Thymidylate kinase phosphorylates thymidine monophosphate on the way to DNA synthesis, and the target here was the enzyme from Campylobacterota. Its binding site was formed mainly by helices and neighbouring loops, mixing hydrophobic side chains with charged ones. The starting design was a 63-residue minibinder that approached this site with one helix and several strands.

Target sequence: MYILIEGIDRAGKSTQIEKLKTLFPDALFTKEPGCTPLGNKIRDMVLHTQNPSSLAELFLFLADRAEHIEKVILPNLKKTIISDRGYISGIAYAAIKTELDLPTLRNLNAIAMKNVYPDKIVFLELSENELRKRMDALPLDSIEQRGIEYLMQVQSIMKKVIQSEPIPSLILDASLDEEVIFQTILTFIKE

Starting binder sequence: MEEKYYIKYVPKNKNFENADEYEVSSSHLFFLIGYLDFEVEAVSSDGSVYYKSGDFYLKVKKK

The two are predicted to dock like this:
């Protein structure tokens, strides 16, 4: 069973994934981007390139996704697989950076994924106020304020894409108690 | 008007002194931080921000 955990930074994905590792020691825990040897090289190329073309960058991360599907997901489909991010994140970030519409981005991802989709999607959603509270532990300046607006845009697109997918999805308020979130995820995974 | 930043990127157990420095737009910086899951680790007195994502470190300085 292929399970996708999605959410913006500070939504609490790592906390929930660590709790899931405790209950599912035999599950395959993975992530995107940059999880395979090729994916690590792609990540390095992007971080060492000054202002890469948004379209070139999209193709690099589609290649990363294709490698992850073929080398990690497909060989392990008989196990429980829990991925920290996947194609929903890929679409949302690309939609902001490129002029490509959501149908085009979905089609490109379908090709890269070889039509191997998650069986279930979990989405942790933050309000802007809650995101600001979680960022208050960090020094703030003008860049951090613009970063909040950016993340809220990314999250809005993630939710829109998830809601348009014919995949069972659980959308959770990330401000709920961590144990309440965890028990709700467990119930959803077992359904 | 989009602001510019300098970034240095190193894997774990490397220092920043010899790392290549790249100029990026603020929009590209937000993409890198958000999509590659970089979290703030420290802020220095000169205003540089240090991020961590797994085994990777990113130093960001405003142009």
């Amino acid at each position: 069973m292929y399970i996708l955990i999605e959410g913006i930074d500070r939504a609490g994905k790592s906390t929930q994934i660590e709790k899931l590792k405790t209950l599912f020691p035999d599950a395959l825990f993975t992530k995107e981007p940059g999880c395979t040897p090729l994916g690590n090289k792609i990540r390095d190329m992007v971080l060492h390139t000054q202002n890469p073309s948004s379209l070139a960058e999209l193709f690099l991360f589609l290649a990363d996704r294709a490698e992850h599907i073929e080398k990690v997901i497909l060989p392990n489909l008989k196990k429980t697989i829990i991925s920290d991010r996947g194609y929903i994140s890929g679409i949302a970030y690309a939609a902001i950076k490129t002029e490509l519409d959501l149908p085009t981005l979905r089609n490109l991802n379908a090709i890269a994924m070889k039509n191997v989709y998650p069986d279930k999607i979990v989405f942790l959603e933050l309000s802007e106020n809650e995101l600001r509270k979680r960022m208050d532990a960090l020094p703030l300046d003008s860049i951090e304020q613009r970063g909040i607006e950016y993340l809220m845009q990314v999250q809005s697109i993630m939710k829109k894409v998830i809601q348009s997918e014919p995949i069972p999805s659980l959308i959770l308020d990330a401000s709920l108690d961590e144990e309440v979130i965890f028990q709700t995820i467990l119930t959803f995974i077992k359904e | 008007m989009e602001e510019k930043y300098y970034i240095k990127y190193v894997p774990k157990n490397k220092n920043f002194e010899n790392a290549d420095e790249y100029e990026v737009s603020s929009s590209h910086l937000f993409f890198l931080i958000g999509y590659l899951d970089f979290e703030v680790e420290a802020v220095s007195s000169d205003g540089s921000v240090y991020y961590k994502s797994g085994d990777f470190y990113l130093k960001v300085k405003k142009k």

All structures and binding outcomes described here were computational predictions, not assay results. Each round introduced substitutions into the best design so far, called the reference, and was judged against it.

## Round 1: F56R

Binder Phe56, on the fifth strand, packed against target Arg43. Against the starting design, F56R likely won on binding and became the reference. Arg56 still packed on Arg43, and added a salt bridge to target Asp44 and a hydrogen bond to Asn40. These polar partners probably outweighed both the nearby positive charge and the loss of binder Ser53's hydrogen bond to Arg43.

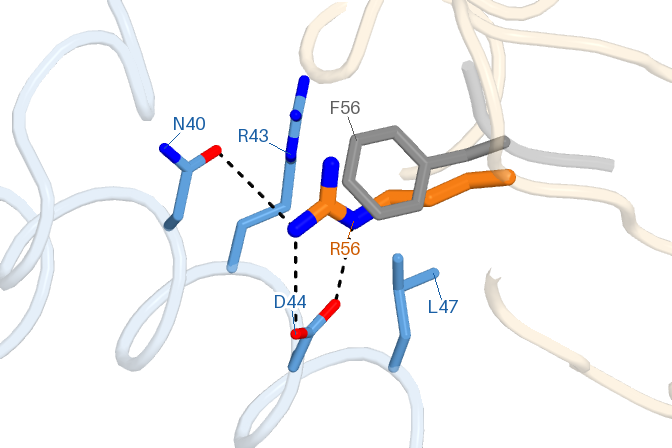
F56R is shown with target Asn40, Arg43, Asp44 and Leu47, with the old side chain gray, the new one orange and target residues blue. The close-ups each come from a single predicted structure, whose polar contacts are dashed; the description keeps to bonds found in a majority of the models.

## Round 2: S26E

Ser26, in the binder's helix, had no steady target contact. The complex bearing S26E was likely no tighter or looser than the reference, so serine stayed. Glu26 formed a salt bridge with target Arg146, perhaps only repaying the cost of taking both charges partly out of water.

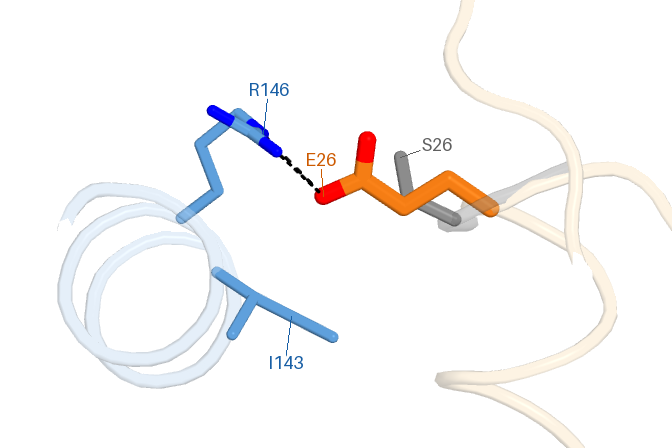
S26E is shown with target Ile143 and Arg146.

## Round 3: V43Y

Binder Val43, on the third strand, also lacked a lasting contact. In terms of predicted binding, V43Y left the binder on par with the reference and was not kept. Tyr43 reached target Leu138 and Pro139 and hydrogen-bonded to Glu144. Why these additions brought no benefit was unclear.

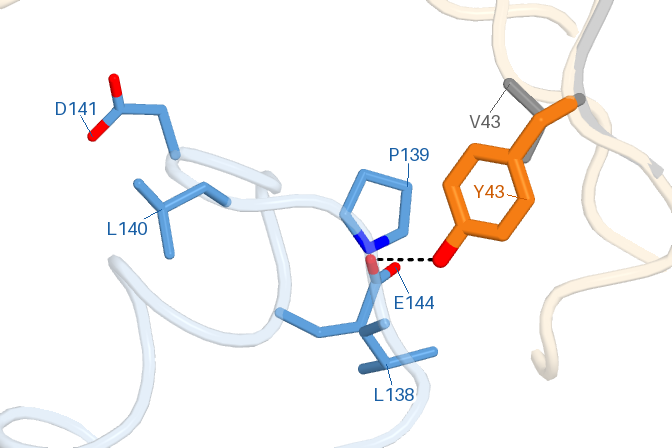
V43Y is shown with target Leu138, Pro139, Leu140, Asp141 and Glu144.

## Round 4: Y35I

Tyr35, in the binder's helix, lay among target Pro33, Phe61, Ser89, Gly90 and Tyr93, hydrogen-bonding to Arg65 and, through its backbone, to Arg85. As a result of Y35I, predicted affinity was lost, and tyrosine was retained. Ile35 touched only Ser89 and Tyr93. Being shorter and lacking a hydroxyl, it presumably could neither fill the pocket nor satisfy Arg65.

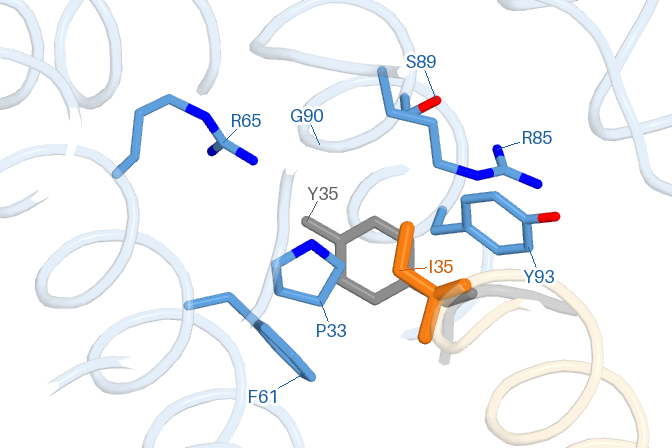
Y35I is shown with target Pro33, Phe61, Arg65, Arg85, Ser89, Gly90 and Tyr93.

## Round 5: H28Q/F30N

In the binder's helix, His28 rested on target Pro52 and hydrogen-bonded to Lys97, while Phe30 covered Ile143, Arg146, Gly147 and Tyr150. With H28Q/F30N, computed binding stayed where it was, and the pair was set aside. Gln28 kept the histidine's contacts and added a hydrogen bond to target Glu57, whereas Asn30 touched only Tyr150. A gain may have offset a loss, or neither may have mattered much.

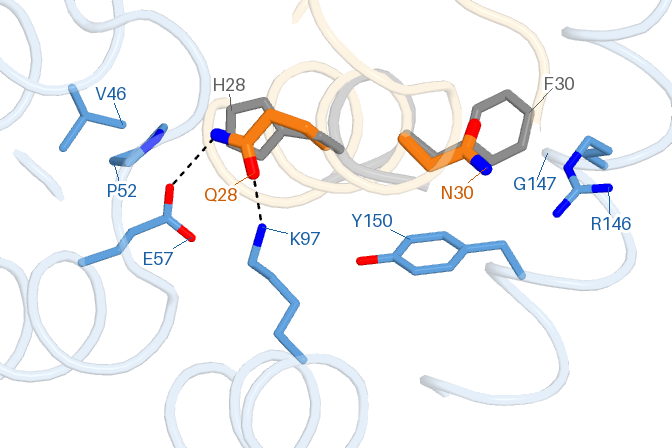
H28Q/F30N is shown with target Val46, Pro52, Glu57, Lys97, Arg146, Gly147 and Tyr150.

## Round 6: R56W

Binder Arg56 engaged target Asn40, Arg43 and Asp44. When modelled, R56W appeared to impair binding, so arginine remained. Trp56 merely packed against Asp44, without the salt bridge or the hydrogen bond to Asn40. With both phenylalanine and tryptophan trailing arginine, this position seemed to reward polar pairing over aromatic bulk.

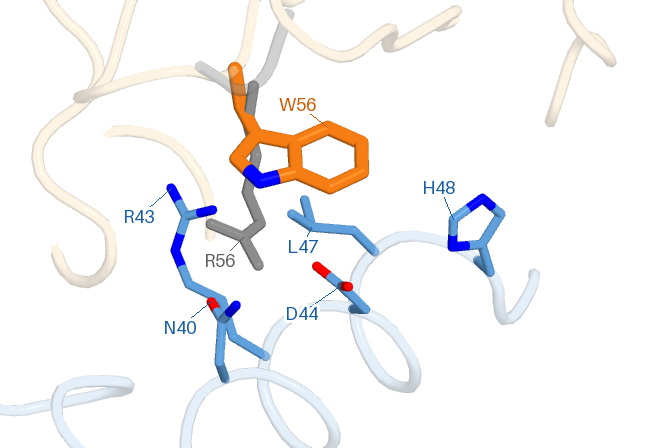
R56W is shown with target Asn40, Arg43, Asp44, Leu47 and His48.

## Round 7: H28E/L36I

Binder His28 contacted target Pro52 and Lys97, and Leu36, further along the helix, packed on Arg43, Leu47 and Phe61. Against the reference, H28E/L36I likely lost on binding and was discarded. Glu28 formed a salt bridge with Lys97 but sat near the target's like-charged Glu57, and Ile36 no longer reached Phe61. Repulsion, poorer packing or both could have been responsible.

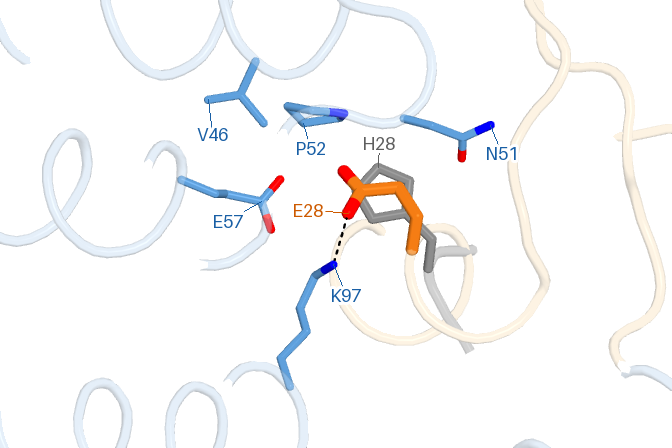
H28E is shown with target Val46, Asn51, Pro52, Glu57 and Lys97.

## Round 8: V40F

Val40, on the binder's third strand, only grazed target Glu144. The complex bearing V40F was likely about as tight as the reference, which stood. Phe40 made equally faint contact, suggesting that the larger ring found little to pack against.

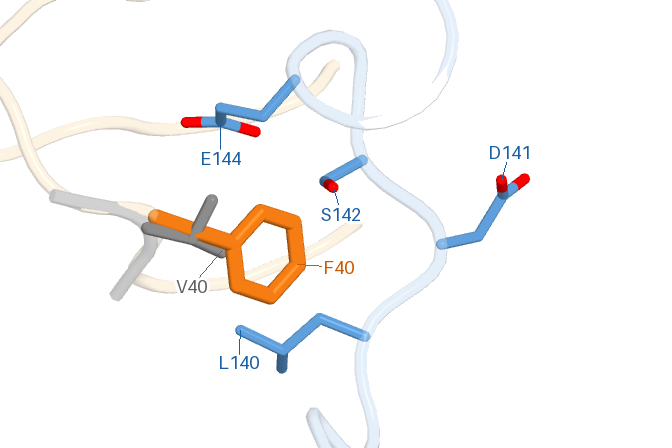
V40F is shown with target Leu140, Asp141, Ser142 and Glu144.

## Round 9: Y22L

Tyr22, on the binder's second strand, lay against target His48 and Gln50 and hydrogen-bonded to the His48 backbone. In terms of predicted binding, Y22L made the binder superior to the reference, and it was carried forward. Leu22 gave up that hydrogen bond but packed on His48, Thr49 and Gln50, while the backbone of binder Glu23 gained a hydrogen bond to Gln50. The smaller side chain may have let the strand settle more closely against the target.

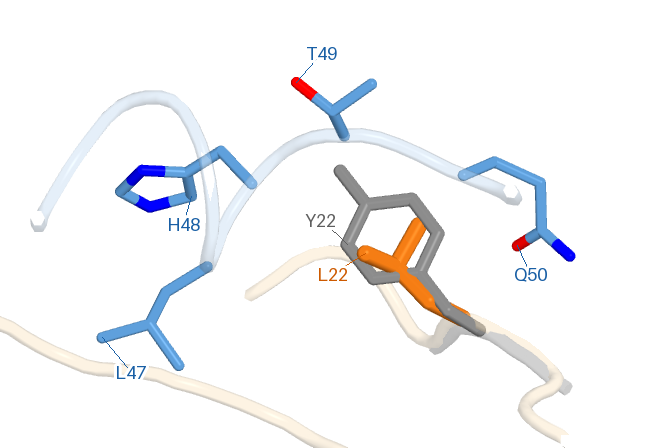
Y22L is shown with target Leu47, His48, Thr49 and Gln50.

## Round 10: F31Y

Phe31, in the binder's helix, nestled against target Glu57, Phe61, Tyr93 and Lys97. With F31Y, predicted affinity was neither gained nor lost, and phenylalanine stayed. Tyr31 kept these contacts except Phe61, and its hydroxyl found no steady target partner. The shared aromatic ring probably did most of the work.

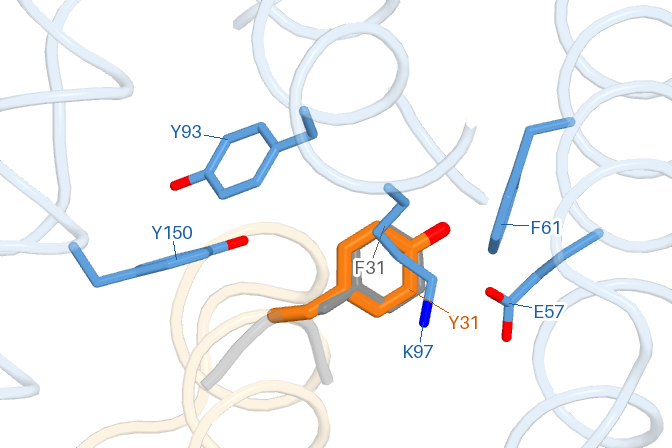
F31Y is shown with target Glu57, Phe61, Tyr93, Lys97 and Tyr150.

## Round 11: L32E

Leu32, also in the binder's helix, packed on target Leu47. With L32E, computed binding got far worse, and the substitution was rejected. Glu32 still touched Leu47, so the change in chemistry was the likely cause. A carboxylate pressed against a hydrophobic side chain gives up water without gaining a compensating partner.

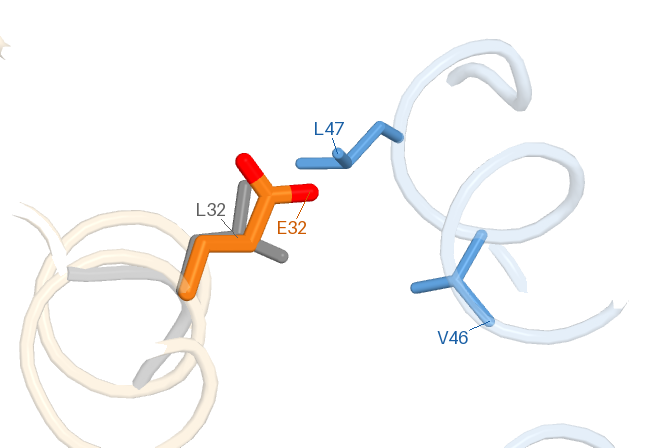
L32E is shown with target Val46 and Leu47.

## Round 12: K62Y

Lys62, near the end of the binder's fifth strand, made no persistent target contact. When modelled, K62Y appeared to leave binding unaffected and was not adopted. Tyr62 packed on target Pro139 and Ile143, but binder Glu3 lost its packing against Arg146, so the effects may have cancelled.

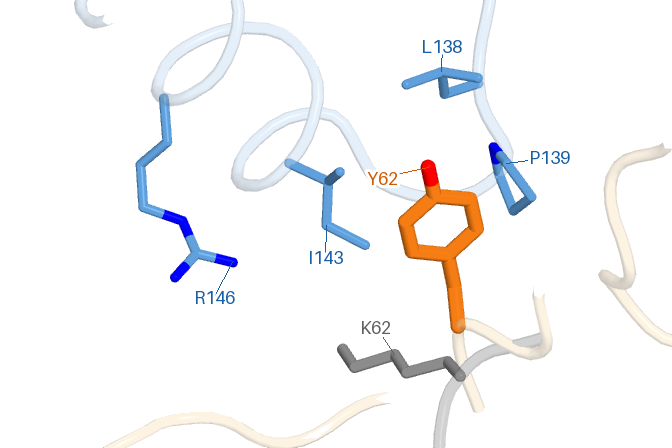
K62Y is shown with target Leu138, Pro139, Ile143 and Arg146.

## Round 13: P11N/H28R

Pro11, on the binder's first strand, just brushed target Asp44, while binder His28 contacted Pro52 and Lys97. Against the reference, P11N/H28R likely won on binding, and both substitutions were kept. Asn11 hydrogen-bonded to Asp44. Arg28 stayed on Pro52, formed a salt bridge with target Glu57 and hydrogen-bonded to the Val46 backbone, despite lying near the positive Lys97. Pairing with Glu57 would fit the opposite result in round 7, but position 28 was never changed alone, so the credit could not be divided.

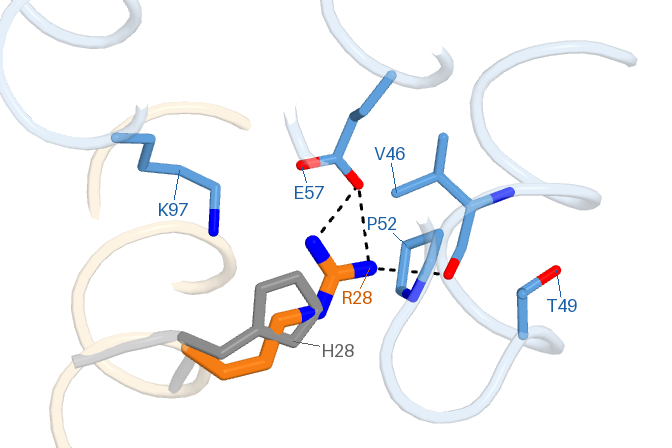
H28R is shown with target Val46, Thr49, Pro52, Glu57 and Lys97.

## Round 14: G34Y

Gly34, in the binder's helix, made a backbone hydrogen bond to target Arg85. The complex bearing G34Y was likely no different in strength from the reference, so glycine remained. Tyr34 preserved that bond and packed on target Asp9, Tyr93, Tyr150 and Leu151. There was apparently room for a ring, but the contacts did not explain why filling it gained nothing.

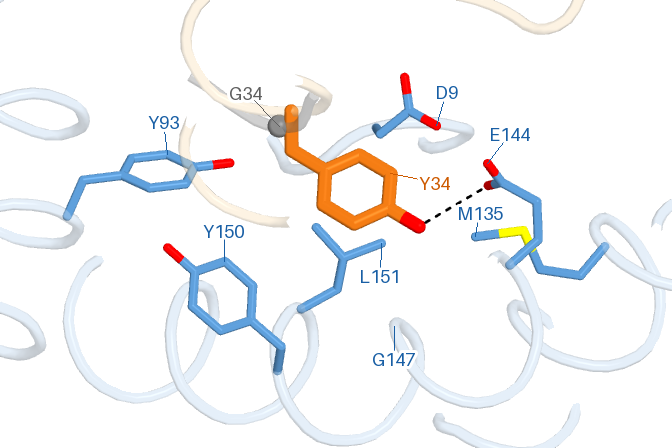
G34Y is shown with target Asp9, Tyr93, Met135, Glu144, Gly147, Tyr150 and Leu151.

## Round 15: Y5F

Tyr5, on the binder's first strand, rested on target Ile143. In terms of predicted binding, Y5F left the binder level with the reference and was not retained. Phe5 touched both Ile143 and Leu140, suggesting that the hydroxyl was dispensable.

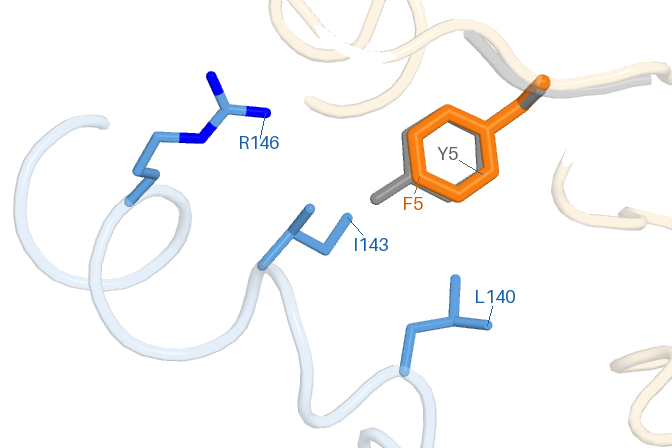
Y5F is shown with target Leu140, Ile143 and Arg146.

## The resulting design

The best design was that of round 13, carrying P11N/Y22L/H28R/F56R. Its predicted binding was far better than that of the starting design, and its interface was modelled with confidence.

Final binder sequence: MEEKYYIKYVNKNKNFENADELEVSSSRLFFLIGYLDFEVEAVSSDGSVYYKSGDRYLKVKKK

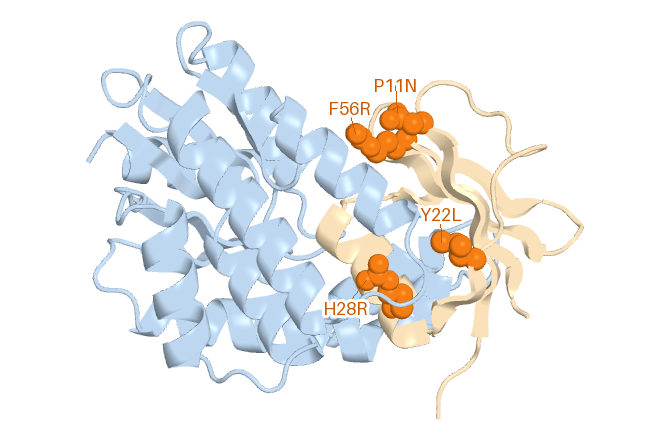
The whole final complex is shown with the target pale blue, the binder pale orange and the side chains that differ from the start as orange spheres.

## What the target wanted

The predictions favored a hydrophobic helix face on the binder: Tyr35 filling the pocket by target Phe61 and Arg65, Leu32 against Leu47, and either phenylalanine or tyrosine at position 31. Around this core, they favored binder Arg56 paired with target Asn40 and Asp44, and leucine over tyrosine at position 22, against His48 to Gln50. Binder Asn11 and Arg28, facing target Asp44 and Glu57 respectively, were favored as a pair.

The predictions argued most strongly against an acidic residue at binder position 32, and also against isoleucine at 35, aromatics at 56 and the combination H28E/L36I. Extra contacts along the target's stretch from Leu138 to Leu151 brought no predicted gain, so matching the chemistry of each site appeared to matter more than enlarging the interface.